# Side-chain changes in a minibinder against a coral Bcl-2 protein

The target was a Bcl-2 family protein from stony corals (Scleractinia), or possibly one domain of it. Its site was a mostly helical surface of nonpolar side chains bordered by charged ones.

Target sequence: MKDIDCLQKTRLAQLQDSNSDEMQRVCQEAKALAKDLVEYRTGKGNPPPSRTAAILRRLSDELEDRHPAVLANMCGRLNILTGSAHTKFVQVADEVFRDGVNWGRIVAIFAFGAKLAQYCFRNRLEKEADDIADWVGNYISSLSGWIRSNGGWEAFNQIFSEAYDERDRSWWKKLCLAAVGFGALATLVYQQSS

Starting binder, 83 residues: SIEEKKEEARKLLKKAEKLDEAGDKKKAEKTLRKLLKTLEEIADETGDKDIKKAVDEIRKDVDKGKFDSINVIVPIALIIAFL

The two are predicted to dock like this:
């Protein structure tokens, strides 16, 4: 009886340690991604430390290119140069995740944090830019349960690598379809002319 | 009210996210257009020119049919968070 209980406790401890290691890896990657994106957006020229970081940089670049007004105006609204910026960042993040967590909303917080850090860097507040990377990393780490349950950062890579590949393939697919359609039309016209 | 329109925008965003994940791009686009109109109404009622400009930028992508999660859904989620 007592030996069986001890074995069960040992088995549970081993399962808890394995789950803790996976959660720690998810959290460590979230913090590394936040640091990398902030450094990238504030002008450091380091290569990305992982495939996930490279994807996240690309997504951040796309968002800035397509919707500069969305990100640019948010920093002024927070009035971060006068204090309370961490509280305001958390309030924005809480509102973004109010109706649930998904990968797009996670990207939104990374992009928002990176823009906020860029704003601080441009105002000669480089220490605050590093602080913001910690805020983003810590916040996303608090979502590690959701991230692990949804396939980890590998699922993130698959989703956004496929979206990127799909857009590139879409352009080339449109070119291929036009070529096929032109060839079919030309064949039909030639046959009727004969 | 503005708070009712904000809650409607949240519901429309969640609906558009689900439709986009399911691959139903037509219904997701229709839902996003309704969402953008709701955000425009909020911006007009509050006189918020910055939100109006952001909504107009996103609408251009939706009108061109060049939208995905990053170009449309993510910026809308951020706009709602700042309302």
């Amino acid at each position: 009886m007592k030996d069986i209980d001890c074995l069960q406790k040992t088995r549970l401890a081993q399962l808890q340690d394995s789950n803790s290691d996976e959660m720690q890896r998810v959290c460590q990657e979230a913090k590394a991604l936040a640091k990398d994106l902030v450094e990238y957006r504030t002008g450091k020229g380091n290569p990305p430390p992982s495939r996930t970081a490279a994807i996240l940089r690309r997504l951040s670049d796309e968002l800035e290119d397509r919707h500069p007004a969305v990100l640019a105006n948010m920093c002024g609204r927070l009035n971060i140069l006068t204090g309370s910026a961490h509280t305001k960042f958390v309030q924005v993040a809480d509102e973004v995740f109010r109706d649930g967590v998904n990968w797009g909303r996670i990207v939104a917080i990374f992009a928002f944090g990176a823009k906020l850090a860029q704003y601080c860097f441009r105002n000669r507040l480089e220490k605050e830019a590093d602080d913001i990377a910690d805020w983003v990393g810590n916040y996303i780490s608090s979502l590690s349960g959701w991230i692990r349950s949804n396939g980890g950062w590998e699922a993130f890579n698959q989703i956004f690598s496929e979206a990127y590949d799909e857009r590139d393939r879409s352009w080339w697919k449109k070119l291929c379809l036009a070529a096929v359609g032109f060839g079919a039309l030309a064949t039909l016209v030639y046959q009727q002319s004969s | 009210s503005i708070e009712e329109k904000k809650e409607e925008a949240r519901k429309l965003l969640k609906k558009a996210e689900k439709l986009d994940e399911a691959g139903d791009k037509k219904k997701a686009e229709k839902t996003l257009r309704k969402l953008l109109k709701t955000l425009e109404e909020i911006a007009d009622e509050t006189g918020d020119k910055d939100i109006k400009k952001a909504v107009d930028e996103i609408r251009k992508d939706v009108d061109k049919g060049k939208f995905d999660s990053i170009n449309v859904i993510v910026p809308i989620a951020l706009i709602i968070a700042f309302l």

All structures and effects on binding were computed, not measured. Each variant was compared with the reference, the best design up to that point. Changed residues always belong to the binder.

## Glutamine in place of Leu13

This change rendered the binder less sticky toward the target in the prediction. Both side chains only grazed target Arg105, but the binder shifted and lost salt bridges to target Arg66 and Arg167. The leucine may have helped indirectly, by supporting the binder's fold.

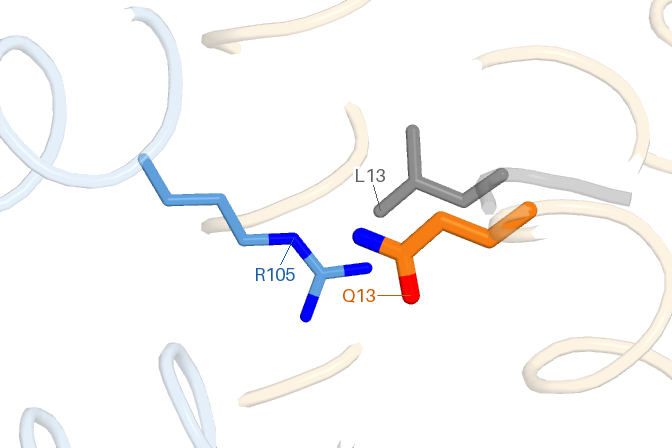
Glutamine (orange) in place of Leu13 (gray), with target Arg105 (blue). These views use one predicted model apiece and draw its polar contacts as dashes; a bond that most other predictions lack is treated as absent in the text.

## Glutamine in place of Asp50

The binder bearing this change was predicted to stick about as well as the reference. Glutamine still rested against target Asn73 and added a hydrogen bond to target Arg77. That bond brought no clear benefit, and aspartate stayed.

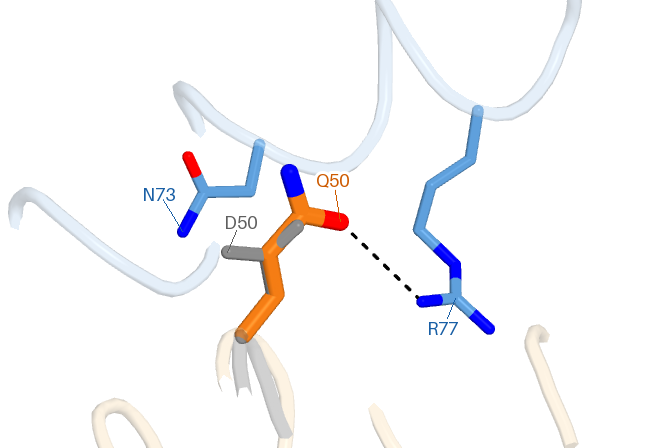
Glutamine in place of Asp50, with target Asn73 and Arg77.

## Arginines in place of Lys6 and Phe82

Versus the reference, this variant was predicted to bind far worse. Phenylalanine had nestled among target Met74, Arg77, Leu78, Val92 and Phe112; arginine kept only the first two, and the binder shifted. Binder Arg6 gained a salt bridge to target Glu95 but approached the like-charged target Arg98. Putting charge into a greasy pocket was the likelier culprit, though neither change was tested alone.

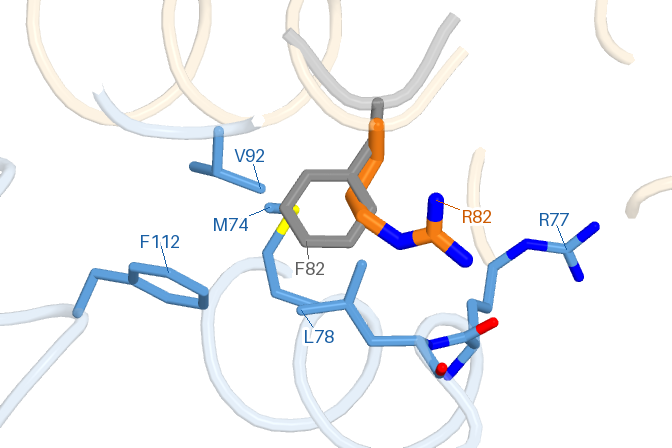
Arginine in place of Phe82, with target Met74, Arg77, Leu78, Val92 and Phe112.

## Histidine in place of Ala81

A large impairment of predicted binding followed this change. Alanine had fitted against target Glu95 and Val96, whereas histidine kept only Glu95. The spot seemed too tight for a ring.

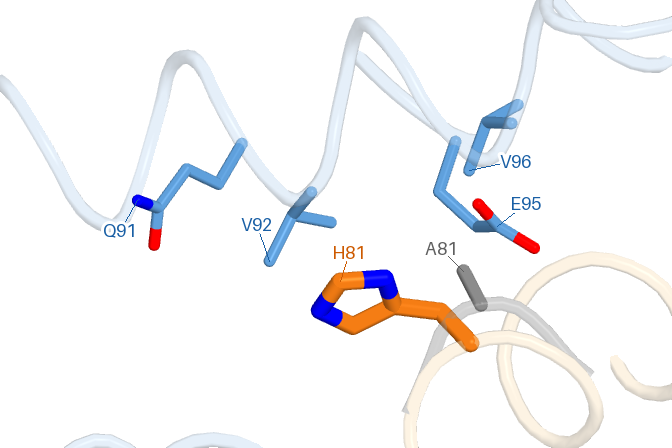
Histidine in place of Ala81, with target Gln91, Val92, Glu95 and Val96.

## Glycine in place of Glu57

This change probably made little difference to predicted binding. Glutamate had merely brushed target residues 66 to 69, so glycine gave up little. The salt bridge from binder Asp61 to target Arg66 also vanished without evident cost. Glutamate stayed.

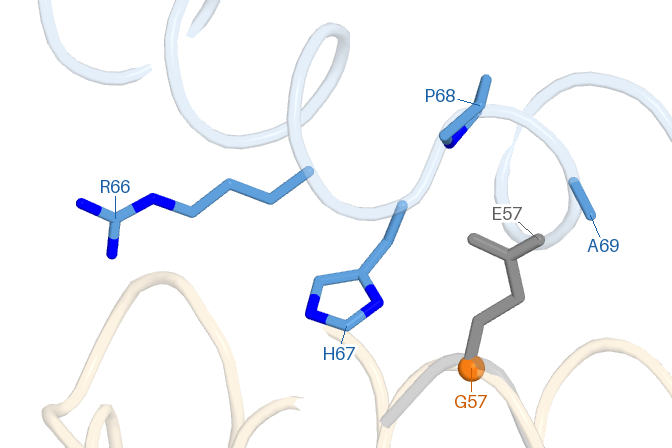
Glycine in place of Glu57, with target Arg66, His67, Pro68 and Ala69.

## Leucine in place of Asn71

This variant's modelled grip was tighter than before, and it became the reference. Leucine kept asparagine's contact with target Arg66 and the backbone hydrogen bond to target His67, while also reaching target Glu62 and Leu63. The extra packing may have helped. The gain came despite losing the salt bridge from binder Asp68 to target Arg167.

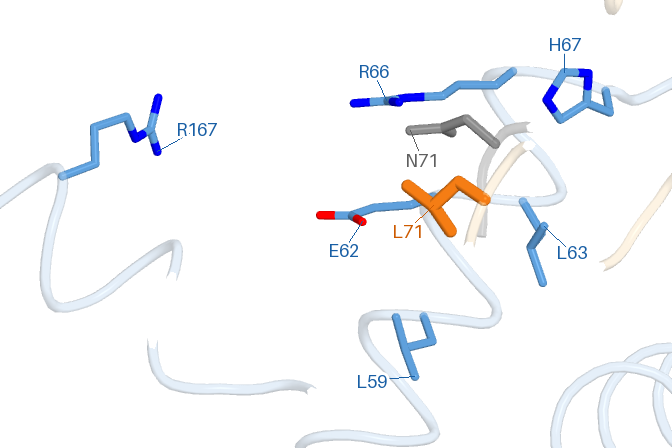
Leucine in place of Asn71, with target Glu62, Leu63, Arg66 and His67.

## Tyrosine in place of Glu17, serine in place of Asp50

Together these rendered the binder far less sticky in the model. Glutamate had formed a hydrogen bond to target Asn102 and a salt bridge to target Arg105; uncharged tyrosine only leaned on Asn102. Serine lost the packing and backbone hydrogen bond with target Asn73. Either loss could have been responsible.

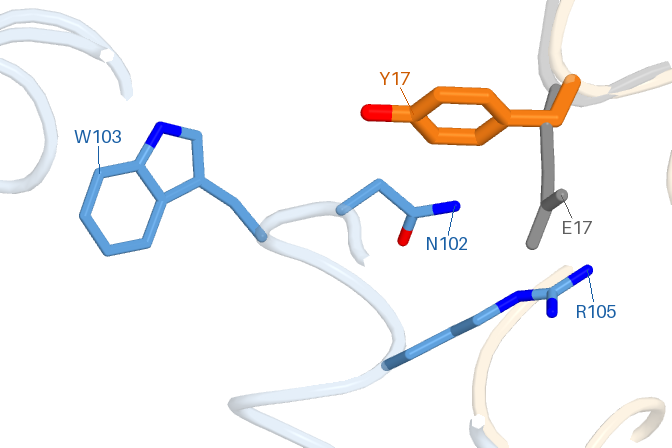
Tyrosine in place of Glu17, with target Asn102, Trp103 and Arg105.

## Aspartate in place of Lys66, methionine in place of Ser69

The binder bearing both was predicted to stick better than the reference, and both were carried forward. Neither position touched the target steadily, before or after. Binder Ile51 regained contact with target Arg77 while binder Ile58 left target Val70, but these contacts did not explain the gain.

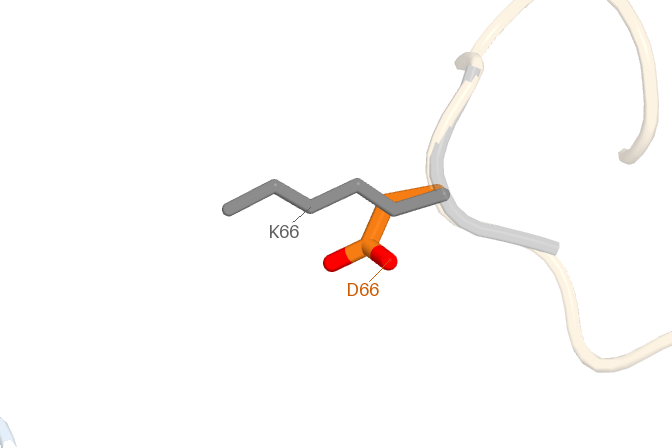
Aspartate in place of Lys66, with no target residue near enough to draw.

## Phenylalanine in place of Asp50, isoleucine in place of Ala81

Versus the reference, this pair gave far worse predicted binding. Phenylalanine still met target Asn73, but the backbone hydrogen bond disappeared. Isoleucine added target Val92 to alanine's partners, while binder Leu78 lost target Phe112. Crowding at position 81 would agree with the histidine result, although the phenylalanine could also have contributed.

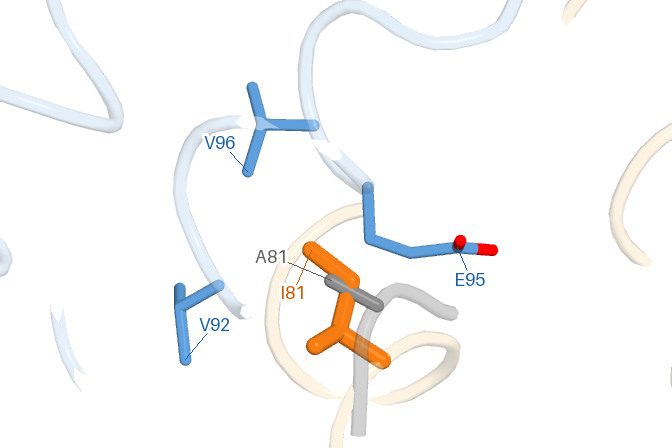
Isoleucine in place of Ala81, with target Val92, Glu95 and Val96.

## Phenylalanine in place of Leu78

The computed consequence for binding was a large impairment. The ring kept leucine's partners, target Ala108 and Phe112, and reached target Leu71. However, binder Ile79 lost target Val70 and binder Ala81 lost target Val96. The larger side chain may have pried its neighbours away from the surface.

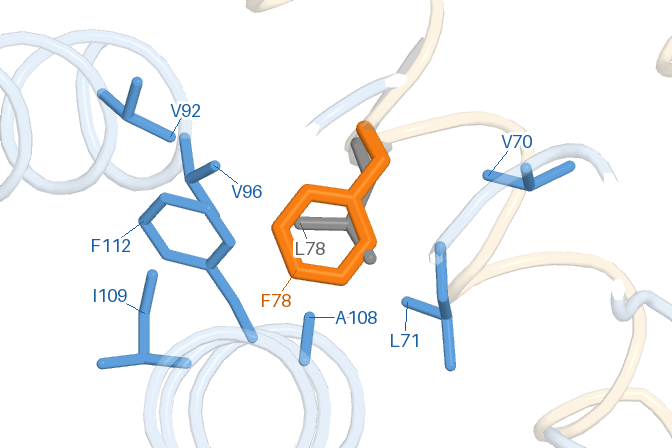
Phenylalanine in place of Leu78, with target Val70, Leu71, Val96, Ala108 and Phe112.

## Glutamate in place of Lys18, asparagine in place of Leu71

This pair probably left predicted binding about the same, and was not kept. Position 18 made no steady target contact either way. Asparagine traded target Glu62 and Leu63 for Arg66, and binder Asp68 recovered its salt bridge to target Arg167. Leucine's earlier advantage may have depended on context, or been masked here by the second change.

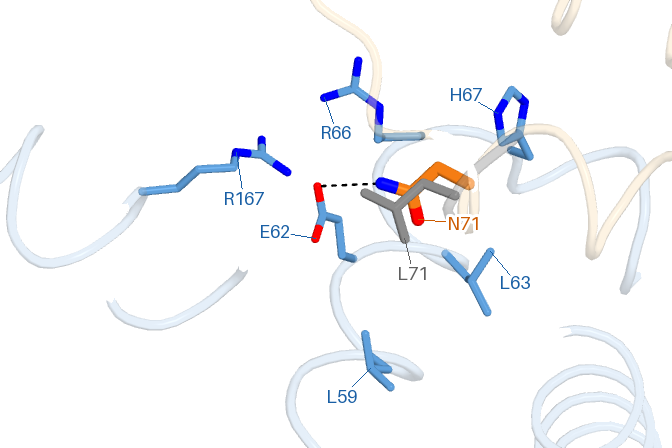
Asparagine in place of Leu71, with target Glu62, Leu63, Arg66, His67 and Arg167.

## Glutamine in place of Leu71

This variant's predicted grip was about as tight as before, so leucine remained. Glutamine preserved the packing on target Glu62 and Leu63, touched target Arg66, and hydrogen-bonded to the backbone of Leu63. The position evidently tolerated a polar side chain.

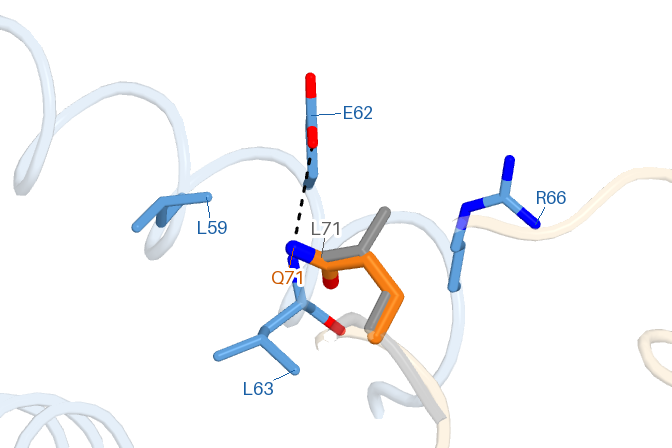
Glutamine in place of Leu71, with target Leu59, Glu62, Leu63 and Arg66.

## Proline in place of Val74

This change rendered the binder stickier in the prediction and gave a new reference. Proline kept valine's contacts with target Gly104, Val107 and Ala108 but let go of target Leu63. Binder Leu71 now reached target Phe160, and binder Asp50 formed a salt bridge to target Arg77. Proline restricts the backbone and, this near the start of a helix, may have favored a better seating.

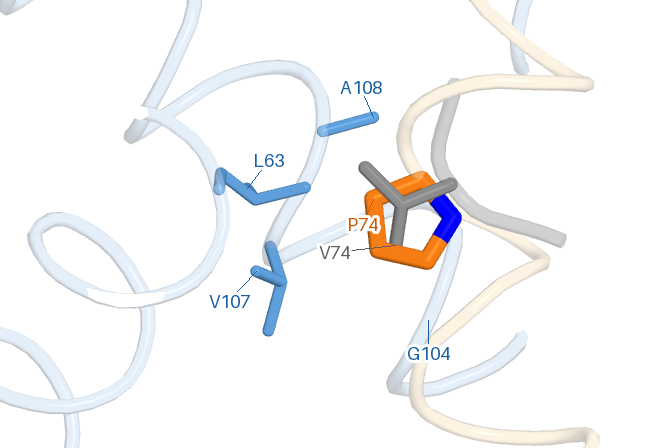
Proline in place of Val74, with target Leu63, Gly104, Val107 and Ala108.

## Glutamate in place of Lys60, isoleucine in place of Pro75

The binder bearing these was predicted to stick worse than the reference. Position 60 had no steady target contact, and isoleucine met the same target residues as proline: Leu63, His67 and Val70. Binder Glu57, however, lost its packing on target His67 and Pro68 and its hydrogen bond to the backbone of target Ala69, though it gained one to His67.

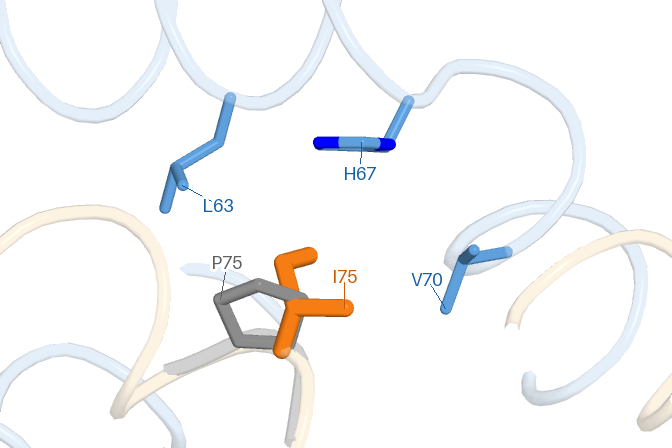
Isoleucine in place of Pro75, with target Leu63, His67 and Val70.

## Isoleucine in place of Pro75

Versus the reference, this change alone also gave worse predicted binding, so it could account for the preceding loss. Its direct partners were again unchanged, and binder Glu57 again left target Pro68 and Ala69. Proline's shape seemed to matter for how the neighbouring binder helix lay.

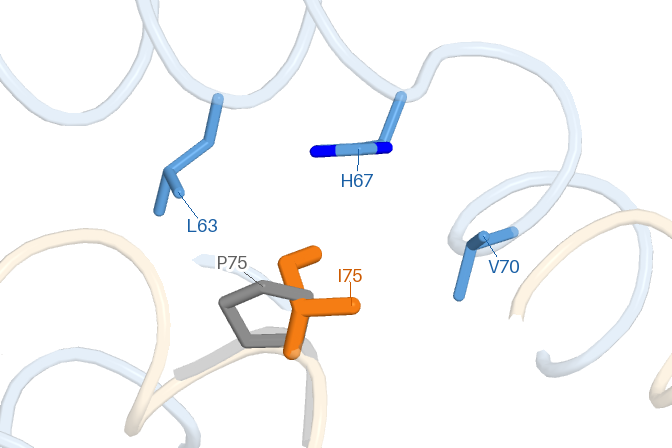
Isoleucine alone in place of Pro75, with target Leu63, His67 and Val70.

## Arginine in place of Ile70

No net effect on computed binding followed, and isoleucine stayed. Arginine kept the contact with target Phe160, adding a salt bridge to target Glu162 and a hydrogen bond to the backbone of target Ile159. Binder Leu71 meanwhile lost target Phe160 and Tyr164, perhaps cancelling those gains.

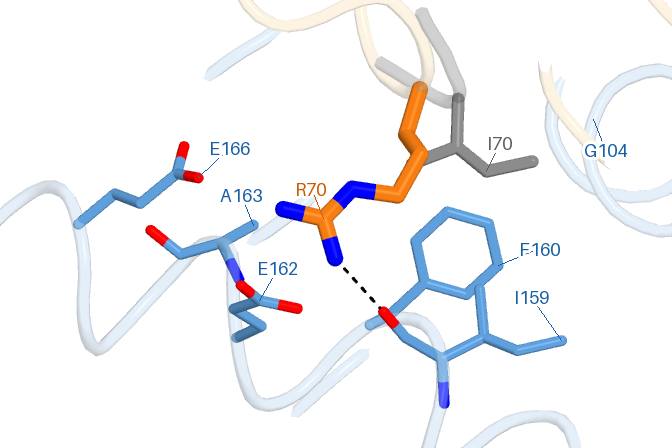
Arginine in place of Ile70, with target Ile159, Phe160 and Glu162.

## Leucine in place of Ala77

This change probably impaired binding, as modelled. Alanine had only skimmed target Val96 and Arg105, whereas leucine pressed against Arg105. Binder Ile73 lost target Gly104, and binder Leu71 lost target Phe160 and Tyr164, suggesting that the added bulk displaced the helix.

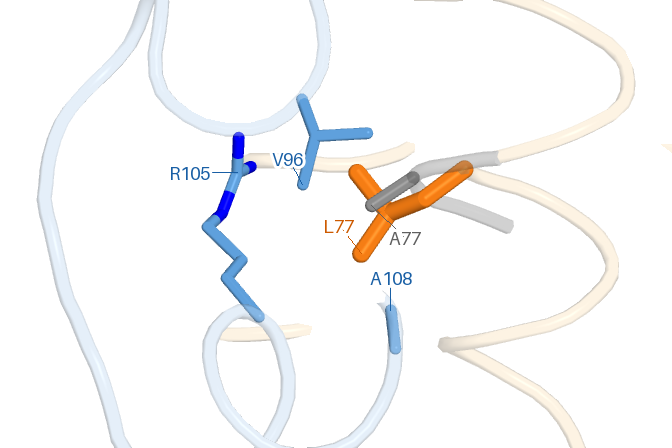
Leucine in place of Ala77, with target Val96, Arg105 and Ala108.

## The resulting design

The best design carried aspartate in place of Lys66, methionine in place of Ser69, leucine in place of Asn71 and proline in place of Val74. It was predicted to bind far better than the start, with a confidently modelled interface.

Final binder: SIEEKKEEARKLLKKAEKLDEAGDKKKAEKTLRKLLKTLEEIADETGDKDIKKAVDEIRKDVDKGDFDMILVIPPIALIIAFL

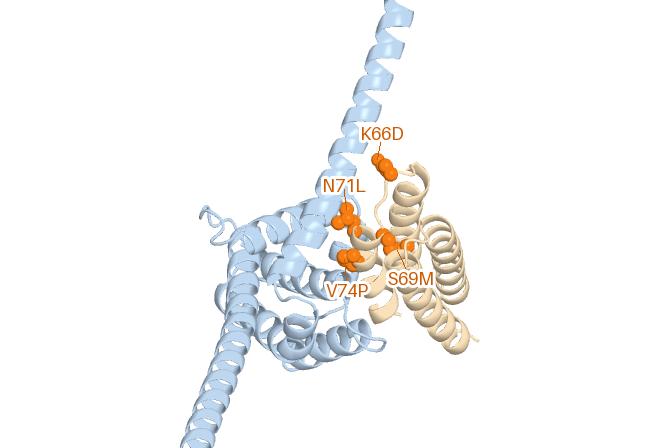
The final complex, with the target pale blue, the binder pale orange and side chains differing from the start as orange spheres.

## What the predictions favored against this target

The predictions favored a closely fitting, nonpolar face on the binder's fourth helix. Binder Pro74 suited the patch at target Gly104, Val107 and Ala108, and binder Pro75 suited target Leu63, His67 and Val70. Binder position 78 preferred leucine to phenylalanine beside target Ala108 and Phe112. Binder Phe82 filled the pocket at target Met74, Val92 and Phe112, where a large nonpolar side chain looked safest. Binder positions 77 and 81 did best with alanine.

The edges were more forgiving: binder positions 50 and 71 accepted glutamine, 57 glycine and 70 arginine. Binder Glu17, paired with target Asn102 and Arg105, seemed worth keeping, though it was never changed alone. The predictions argued against added bulk at binder positions 77, 78 and 81, against glutamine at 13 and, less certainly, against charge at 82. An extra hydrogen bond or salt bridge at the rim was not enough to improve predicted binding.